Q: The target is a DUF7079 domain-containing protein from Gammaproteobacteria, possibly just one domain of it: MPPVDEWRVALWRALSELFLDTEPDTLTFDYVARVVLESGYRPEQVRQVLWAELYPVLAANLASVAGEWAGWSDAWLLEHIRPASEPARQGGHGSTAREIRRCWAEIAARLPTGFS

The starting antibody Fv, numbered sequentially along each chain, is: VH: DVQLQESGPSLVKPSQTLSLTCSVTGDSVSNGYWSWIRKFPGNRLEYMGYVYYDGSAYYNPSLKSRISITRDTSKNQYYLDLNSVTTEDTATYYCANFARSYWGQGTLVTVSA VL: DIVLTQSPATLSVTPGNSVSLSCRASQSVSFLFHWYQQKSHESPRLLIKYADTLVSGIPSRFRGRGRGTRFRLSINSVETEDFGMYFCQQLSINTLTFGGGTKLEIK

The predicted pose of the binder on its target:
Amino acid sequence: MPPVDEWRVALWRALSELFLDTEPDTLTFDYVARVVLESGYRPEQVRQVLWAELYPVLAANLASVAGEWAGWSDAWLLEHIRPASEPARQGGHGSTAREIRRCWAEIAARLPTGFS
Amino acid sequence: DVQLQESGPSLVKPSQTLSLTCSVTGDSVSNGYWSWIRKFPGNRLEYMGYVYYDGSAYYNPSLKSRISITRDTSKNQYYLDLNSVTTEDTATYYCANFARSYWGQGTLVTVSA
Amino acid sequence: DIVLTQSPATLSVTPGNSVSLSCRASQSVSFLFHWYQQKSHESPRLLIKYADTLVSGIPSRFRGRGRGTRFRLSINSVETEDFGMYFCQQLSINTLTFGGGTKLEIK
């Protein structure tokens, strides 16, 4: 399994904002974009974190009746998220995946063009 | 075990181009982004710009017309070129990877006739 | 451009006492904000990222607070190794600027 470094945890925390039971805003997108840039991860690595690591675990929160709205701690993320060893499939389908793709487009617009 | 080391001239004449090299060991310039920062006499810091893993670069708008930051992945180095220098460009120049707290030791460049 | 104003310019303190350093931004930078330390004859090092997150390996006596335009760095029980320059940095997506620095010196 790939090692979990400080920047992978920072990416998990930042990108997890997209899965909260609240509407993300421009400040959220600015924050996430800065963490992506500062992490030094390549676009394909960031997409892998989003779609292979976070989405399978956190997407259910957006579909849950009693979804998380306040955020996940670093300790919780370390316990429940696993670094992916295989490329993610293209994201899911349905309304949840559409919303995550919309949010990602906002974030990518704030980053170098390879992130689109 | 990651080291960044600046090299280049310590004295440059006005109107010339200041050229510095950052040599990186223990990590690859193909990962992340790699920056140049300078510290003026009187302790003011200025970030100058960075080169990203794909070779694209970002420059501080105040330097945009004069600055170029490039890399050579085969030598594991990245470079600063600052054109048309004046005595106001006298500073200690650092190469750095901010996100990972990797910094070179800095090199003083004096611009003087 | 976003201007960062650090105060005071110089802060004299007896080791063991606590201090607080201020940085004000000319416009909101949210929490896109870092603190750096630079001791004599050393390269700068990152202390606090994103306003309040302590960098791995930095002593817990350092604490960052703030959001928007007003930011503070606190050092609880200053140690002799803490003397030096402290810089704030803002990281708006298209610009990066530093404050002018605060010199922390022995009283």
């Amino acid at each position: 399994m790939p090692p979990v470094d400080e920047w992978r945890v920072a990416l998990w925390r930042a990108l997890s904002e997209l899965f909260l039971d609240t509407e993300p805003d421009t400040l959220t997108f600015d924050y996430v974009a800065r963490v992506v840039l500062e992490s030094g991860y390549r676009p394909e690595q960031v997409r892998q974190v989003l779609w292979a690591e976070l989405y399978p675990v956190l997407a259910a929160n957006l579909a849950s009746v009693a979804g998380e709205w306040a955020g996940w701690s670093d300790a919780w993320l370390l316990e429940h998220i696993r670094p992916a060893s295989e490329p993610a499939r293209q994201g899911g389908h349905g309304s949840t995946a559409r919303e995550i793709r919309r949010c990602w487009a906002e974030i990518a617009a704030r980053l170098p063009t390879g992130f689109s | 075990d990651v080291q960044l080391q600046e090299s280049g001239p310590s004295l440059v004449k006005p109107s010339q181009t200041l050229s510095l090299t950052c040599s990186v060991t223990g990590d690859s310039v193909s990962n992340g982004y790699w920056s140049w920062i300078r510290k003026f006499p009187g302790n003011r810091l200025e970030y100058m710009g960075y080169v990203y893993y794909d070779g694209s670069a970002y420059y501080n708008p105040s330097l945009k017309s004069r600055i170029s930051i490039t890399r050579d992945t085969s030598k594991n180095q990245y470079y600063l070129d600052l054109n048309s220098v004046t005595t106001e460009d006298t500073a200690t120049y650092y190469c750095a990877n901010f996100a990972r707290s990797y910094w070179g030791q800095g090199t003083l460049v004096t611009v003087s006739a | 451009d976003i201007v960062l104003t650090q105060s005071p310019a110089t802060l004299s303190v007896t080791p063991g006492n606590s201090v607080s350093l201020s940085c004000r931004a000319s416009q909101s930078v949210s929490f896109l904000f870092h603190w750096y330390q630079q001791k004599s004859h050393e390269s700068p090092r990152l202390l606090i990222k994103y306003a309040d997150t302590l960098v791995s390996g930095i002593p817990s006596r350092f604490r960052g607070r703030g959001r928007g335009t007003r930011f503070r760095l606190s050092i609880n029980s200053v140690e002799t190794e803490d003397f030096g320059m402290y810089f704030c940095q803002q990281l708006s997506i298209n610009t990066l600027t530093f404050g002018g620095g605060t010199k922390l010196e022995i009283k």

A: Every structure and outcome here comes from a model's prediction rather than an experiment.

Q: Tell me if VL p.Ile93Val, in CDR-L3, compromises binding.

A: Yes, predicted binding is compromised. Valine is one carbon smaller, but neither design has a dependable placement on the target, so contacts offer no explanation. The starting design remains the reference.

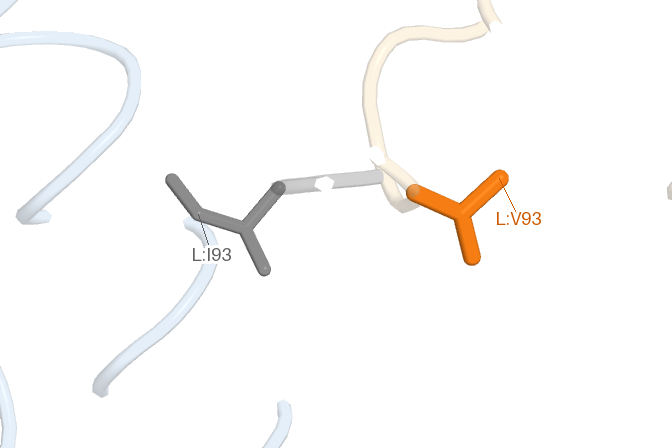
VL p.Ile93Val, with the old binder overlaid on the new pose, the old side chain gray and the new orange; target residues, otherwise blue, are too distant to appear. Dashes in these pictures mark polar contacts in a single prediction; the text counts only contacts that most of the models share.

Q: Is it correct to say that the VL p.Asn94Tyr variant, also in CDR-L3, outperforms the reference?

A: Incorrect; it is predicted to underperform. A small amide becomes a bulky aromatic group, but with both poses uncertain, the cause is unclear. The replacement is dropped.

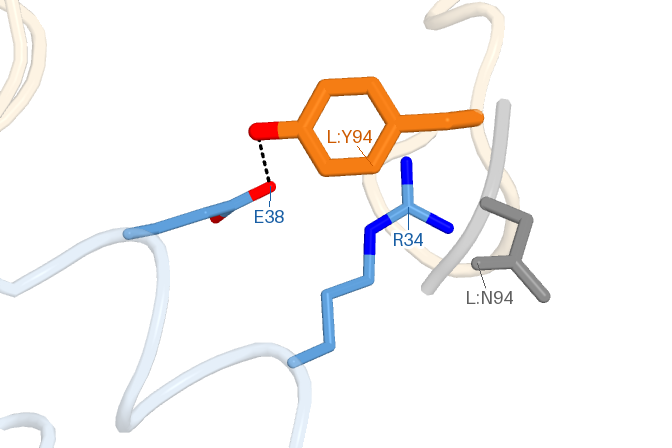
VL p.Asn94Tyr with target Arg34 and Glu38, the old binder overlaid on the new pose.

Q: Could VL p.Ser30Arg, in CDR-L1, cost the binder some of its grip?

A: No, the modelled grip stays about as before. Arginine adds reach and positive charge, yet the binder still finds no reliable position. The reference stands.

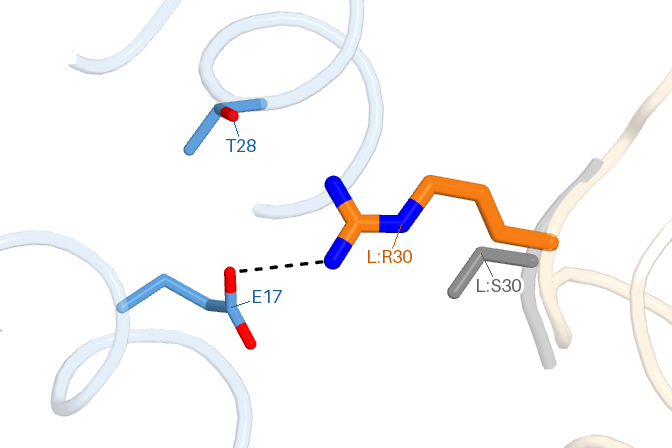
VL p.Ser30Arg with target Glu17 and Thr28, the old binder overlaid on the new pose.

Q: State how VL p.Leu91Val, in CDR-L3, alters the interaction.

A: The predicted interaction is enhanced. A credible pose emerges, in which VL Val91 rests against the target's helical Arg34 and hydrogen-bonds to it through its own backbone. The shorter side chain may let the loop approach more closely than leucine allows. This variant becomes the reference.

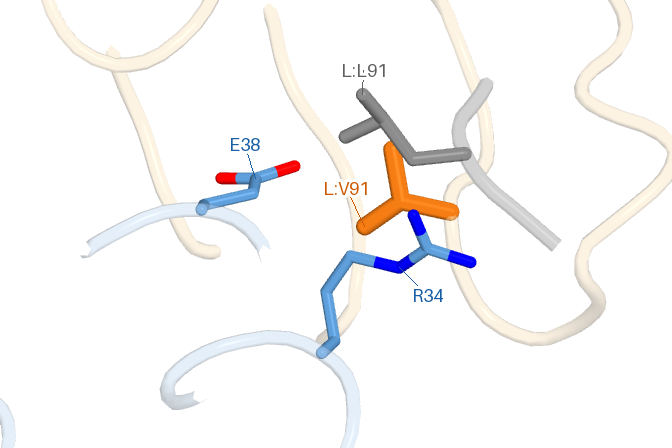
VL p.Leu91Val with target Arg34 and Glu38.

Q: Does the variant with VH p.Tyr50Lys in CDR-H2 and VL p.Asn94Thr in CDR-L3 lose affinity?

A: Yes, much predicted affinity is lost, and the pose becomes uncertain. In the reference, VH Tyr50 lies against target Leu37, and VL Asn94 hydrogen-bonds to target Arg34. Lysine puts charge by a hydrophobic residue, while threonine has less reach than asparagine. Either could be responsible, and neither is kept.

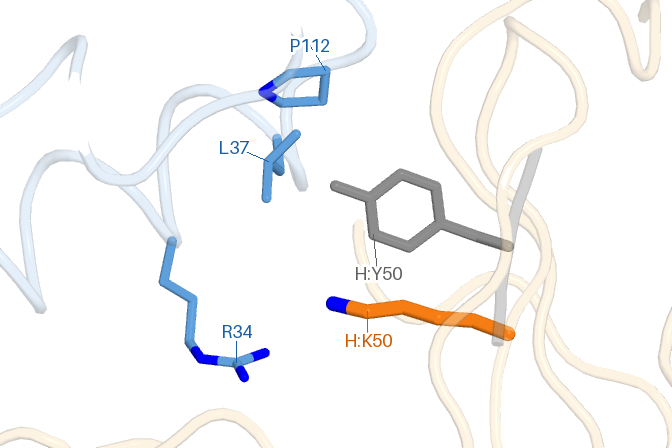
VH p.Tyr50Lys with target Arg34, Leu37 and Pro112.

Q: Good or bad for binding: VL p.Leu32Ile, in CDR-L1?

A: Very bad, by the prediction. VL Leu32 nestles against Asp30 and Tyr31 in a target helix, whereas isoleucine yields no trustworthy pose. The two are isomers, so the position of the branch probably matters more than hydrophobicity. Leucine stays.

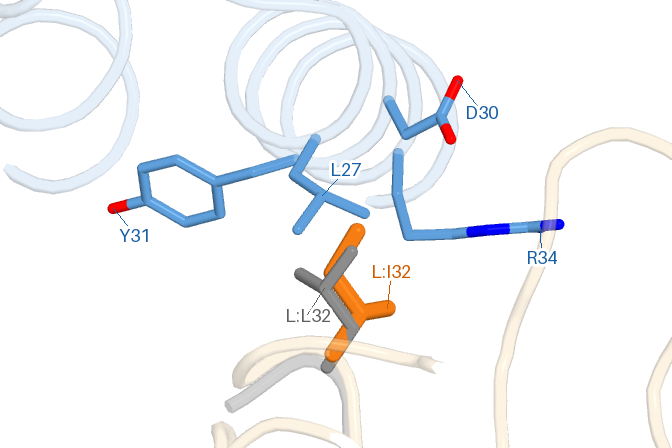
VL p.Leu32Ile with target Leu27, Asp30, Tyr31 and Arg34.

Q: Tell me if VL p.Ile93Val compromises binding now that VL Val91 is present.

A: Yes, predicted binding is severely compromised. VL Ile93 only grazes target Arg34, yet shortening it leaves the pose in doubt. So slight a contact does not explain the loss. The reference is unchanged.

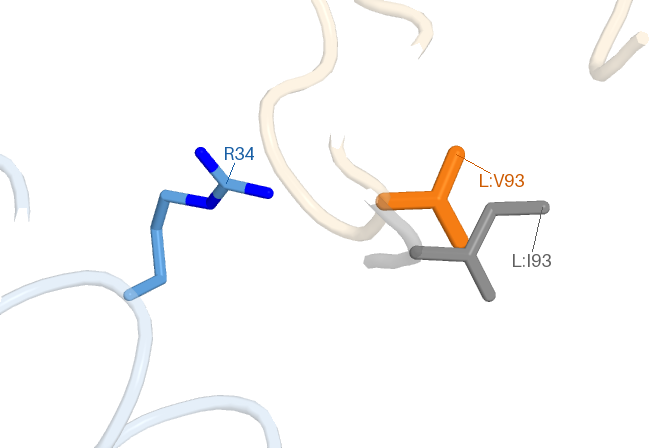
VL p.Ile93Val with target Arg34.

Q: Is it correct to say that VH p.Arg100Ala in CDR-H3, together with VL p.Ser56Lys in CDR-L2, outperforms the reference?

A: Incorrect; the pair underperforms in the model. VH Arg100 just brushes target Ser39, as VL Ser56 does target Glu6. Lysine might in principle pair with that glutamate, but the variant has no dependable pose. These marginal contacts cannot show which replacement hurts, and both are dropped.

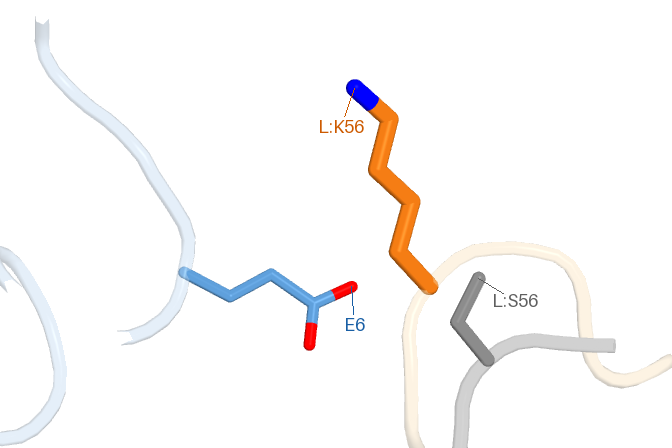
VL p.Ser56Lys with target Glu6.

Q: Could combining VL p.Ser30Arg with VL p.Ile93Val cost the binder some grip?

A: No, the predicted grip tightens, and this becomes the reference. Where VL Ser30 hardly reaches target Leu27, arginine forms a salt bridge with target Glu17 and lies along target Leu27 and Tyr31. Its charged tip and long stem suit that mixed surface. VL Val93 turns a faint touch on target Arg34 into a backbone hydrogen bond.

Elsewhere, VH Tyr33 gains a hydrogen bond to target Arg34, and VL Asn94 gains one to the backbone of target Arg110. VH Ala99 loses its backbone hydrogen bond to target Trp7, VL Leu32 its packing against target Asp30, and VL Lys49 its salt bridge with target Glu6. The binder seems to settle differently. Neither replacement helps in its earlier solo tests, so the gain appears to depend on context.

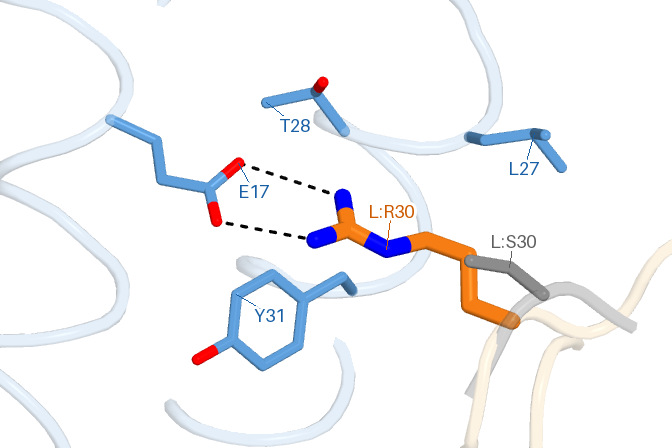
VL p.Ser30Arg with target Glu17, Leu27, Thr28 and Tyr31.

Q: State how VH p.Tyr53Ile in CDR-H2, plus VL p.Arg30His, alters the interaction.

A: The modelled interaction is greatly diminished, with no reliable pose left. VH Tyr53 offers a flat ring to target Arg42 and Pro43, which isoleucine cannot mimic. Histidine is shorter than arginine and mostly neutral, so it is a poor substitute in the salt bridge with target Glu17. The effects cannot be separated, and both replacements are discarded.

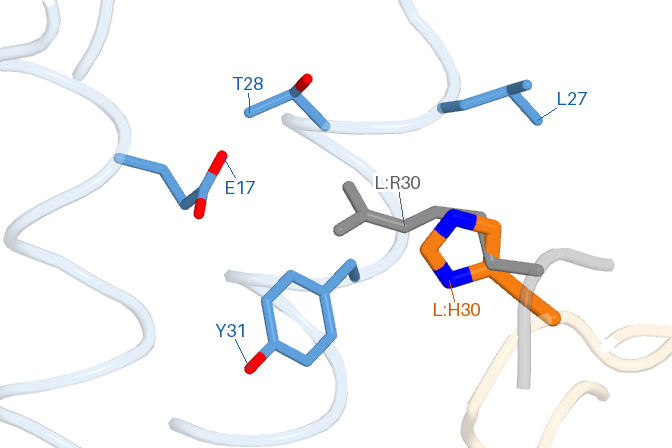
VL p.Arg30His with target Glu17, Leu27, Thr28 and Tyr31.

Q: Does the VL p.Phe31His variant, in CDR-L1, lose affinity?

A: No, it gains predicted affinity and becomes the reference. Both rings sit against target Tyr31, so the contacts do not explain the gain. The smaller, more polar ring may suit that spot better.

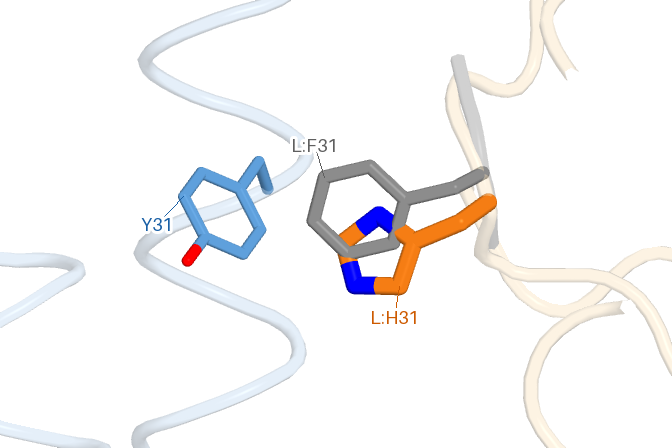
VL p.Phe31His with target Tyr31.

Q: Good or bad for binding: VL p.Asn94Tyr on this reference?

A: Very bad, as modelled. VL Asn94 hydrogen-bonds to the backbone of target Arg110, and with tyrosine the pose is no longer credible. Since the variant containing threonine here also fares poorly, asparagine's particular length and amide group may be what fits. It stays.

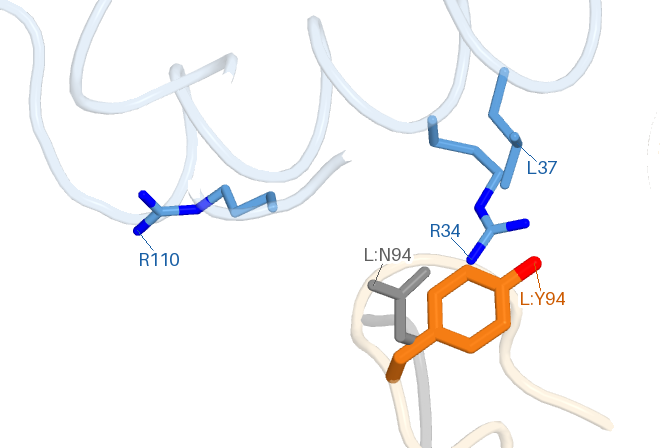
VL p.Asn94Tyr with target Arg34, Leu37 and Arg110, the variant overlaid on the earlier design's pose.

Q: Tell me if VL p.Arg30Lys compromises binding.

A: Yes, predicted binding suffers badly. VL Arg30 pairs with target Glu17 and lies against target Tyr31, while lysine gives no dependable pose. Positive charge alone seems insufficient; arginine's longer reach and flat guanidinium group probably serve both contacts. Arginine is retained.

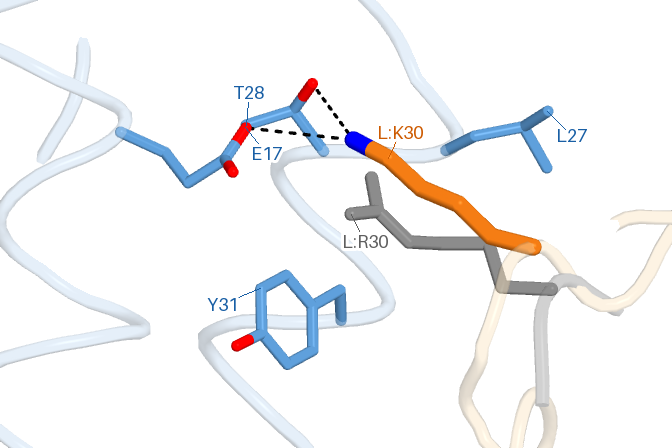
VL p.Arg30Lys with target Glu17, Leu27, Thr28 and Tyr31.

Q: Is it correct to say that VL p.Ser92Lys, in CDR-L3, outperforms the reference?

A: Incorrect; it is predicted to fall far short. VL Ser92 only skims target Asp30. Despite its complementary charge, lysine leaves the placement uncertain, perhaps because it crowds the loop or repels nearby target Arg34. Serine stays.

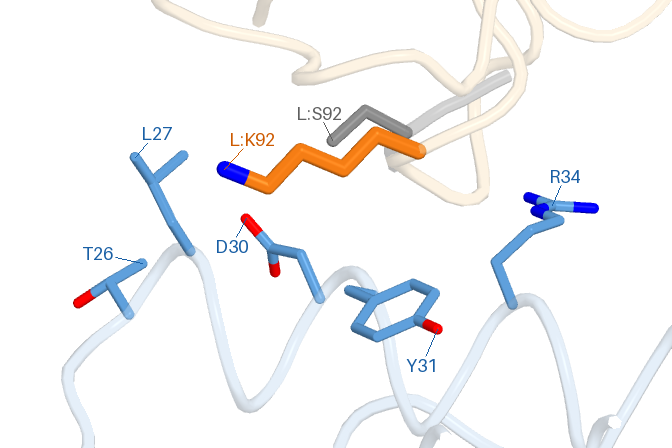
VL p.Ser92Lys with target Thr26, Leu27, Asp30, Tyr31 and Arg34, the variant overlaid on the earlier design's pose.

Q: Could VL p.Ser28Ile, in CDR-L1, cost the binder some grip?

A: No, the computed grip tightens. Serine scarcely meets target Leu27, whereas isoleucine packs against it. That hydrophobic pairing plausibly outweighs the contact VL Leu32 loses with target Arg34. This variant is the new reference.

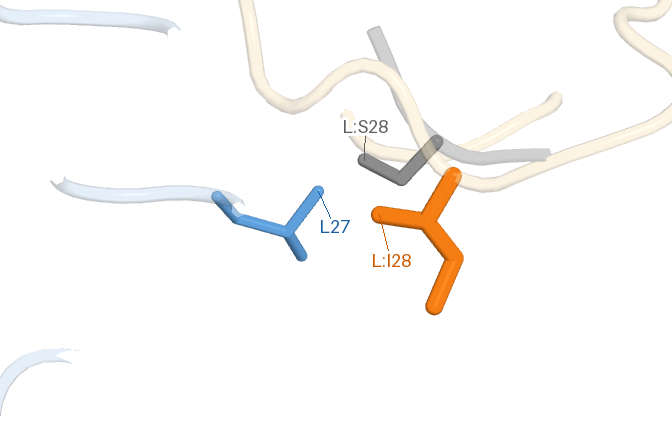
VL p.Ser28Ile with target Leu27.

Q: State how VH p.Tyr52His in CDR-H2, plus VL p.Arg30Tyr, alters the interaction.

A: The predicted interaction is sharply diminished, and the pose turns unreliable. VH Tyr52 covers target Leu37, Pro112 and Phe115, a hydrophobic patch likely less suited to the smaller, polar histidine. Tyrosine at VL position 30 cannot form the salt bridge with target Glu17. Either may explain the drop, and neither is kept.

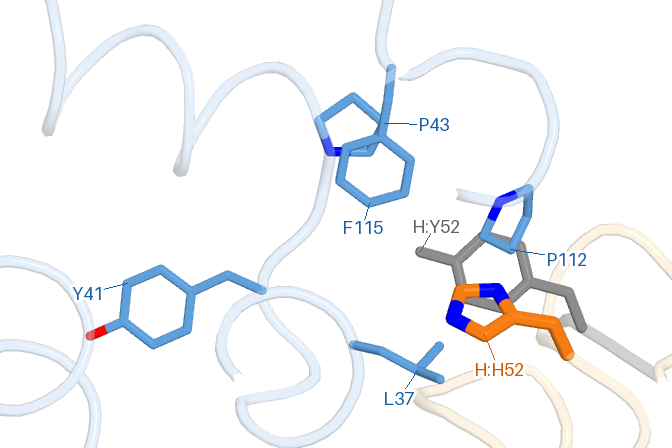
VH p.Tyr52His with target Leu37, Tyr41, Pro43, Pro112 and Phe115.

Q: Which design is best overall?

A: The one carrying VL p.Ser28Ile, p.Ser30Arg, p.Phe31His, p.Leu91Val and p.Ile93Val, with VH unchanged. It is predicted to bind far better than the start, with moderate confidence in its interface.

Its sequence is: VH: DVQLQESGPSLVKPSQTLSLTCSVTGDSVSNGYWSWIRKFPGNRLEYMGYVYYDGSAYYNPSLKSRISITRDTSKNQYYLDLNSVTTEDTATYYCANFARSYWGQGTLVTVSA VL: DIVLTQSPATLSVTPGNSVSLSCRASQIVRHLFHWYQQKSHESPRLLIKYADTLVSGIPSRFRGRGRGTRFRLSINSVETEDFGMYFCQQVSVNTLTFGGGTKLEIK

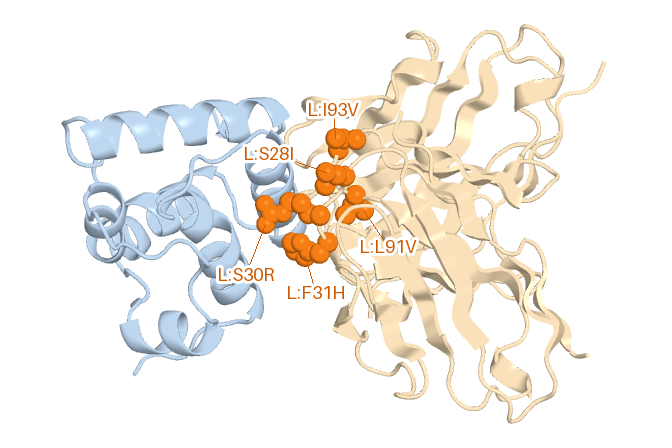
The final complex, with the target pale blue, the binder pale orange and the side chains that differ from the start as orange spheres.

Q: What does this target want from a binder?

A: The predictions favor a CDR-L1 fitted to the target's helical Glu17, Leu27 and Tyr31: hydrophobic isoleucine at VL 28, salt-bridging arginine at 30, histidine at 31 and leucine at 32. In CDR-L3, they favor compact valine at VL 91 against target Arg34, small serine at 92, and asparagine at 94 for the backbone of target Arg110. Valine at VL 93 is favored only alongside VL Arg30.

VH Tyr33, Tyr50 and Tyr52 cover target Leu37, with the latter two reaching target Pro112. VH Tyr33 and Ala99 meet target Glu38, while VH Tyr53 packs against the target's loop residue Arg42, which also hydrogen-bonds to VH Asn31 and the backbone of VH Ser30. Keeping the CDR-H2 tyrosines looks prudent, though they are only ever changed in paired replacements.

The predictions disfavor long or bulky side chains at VL 92 and 94, and warn against assuming that similar residues are interchangeable: lysine for VL Arg30 and isoleucine for VL Leu32 both bring large predicted losses.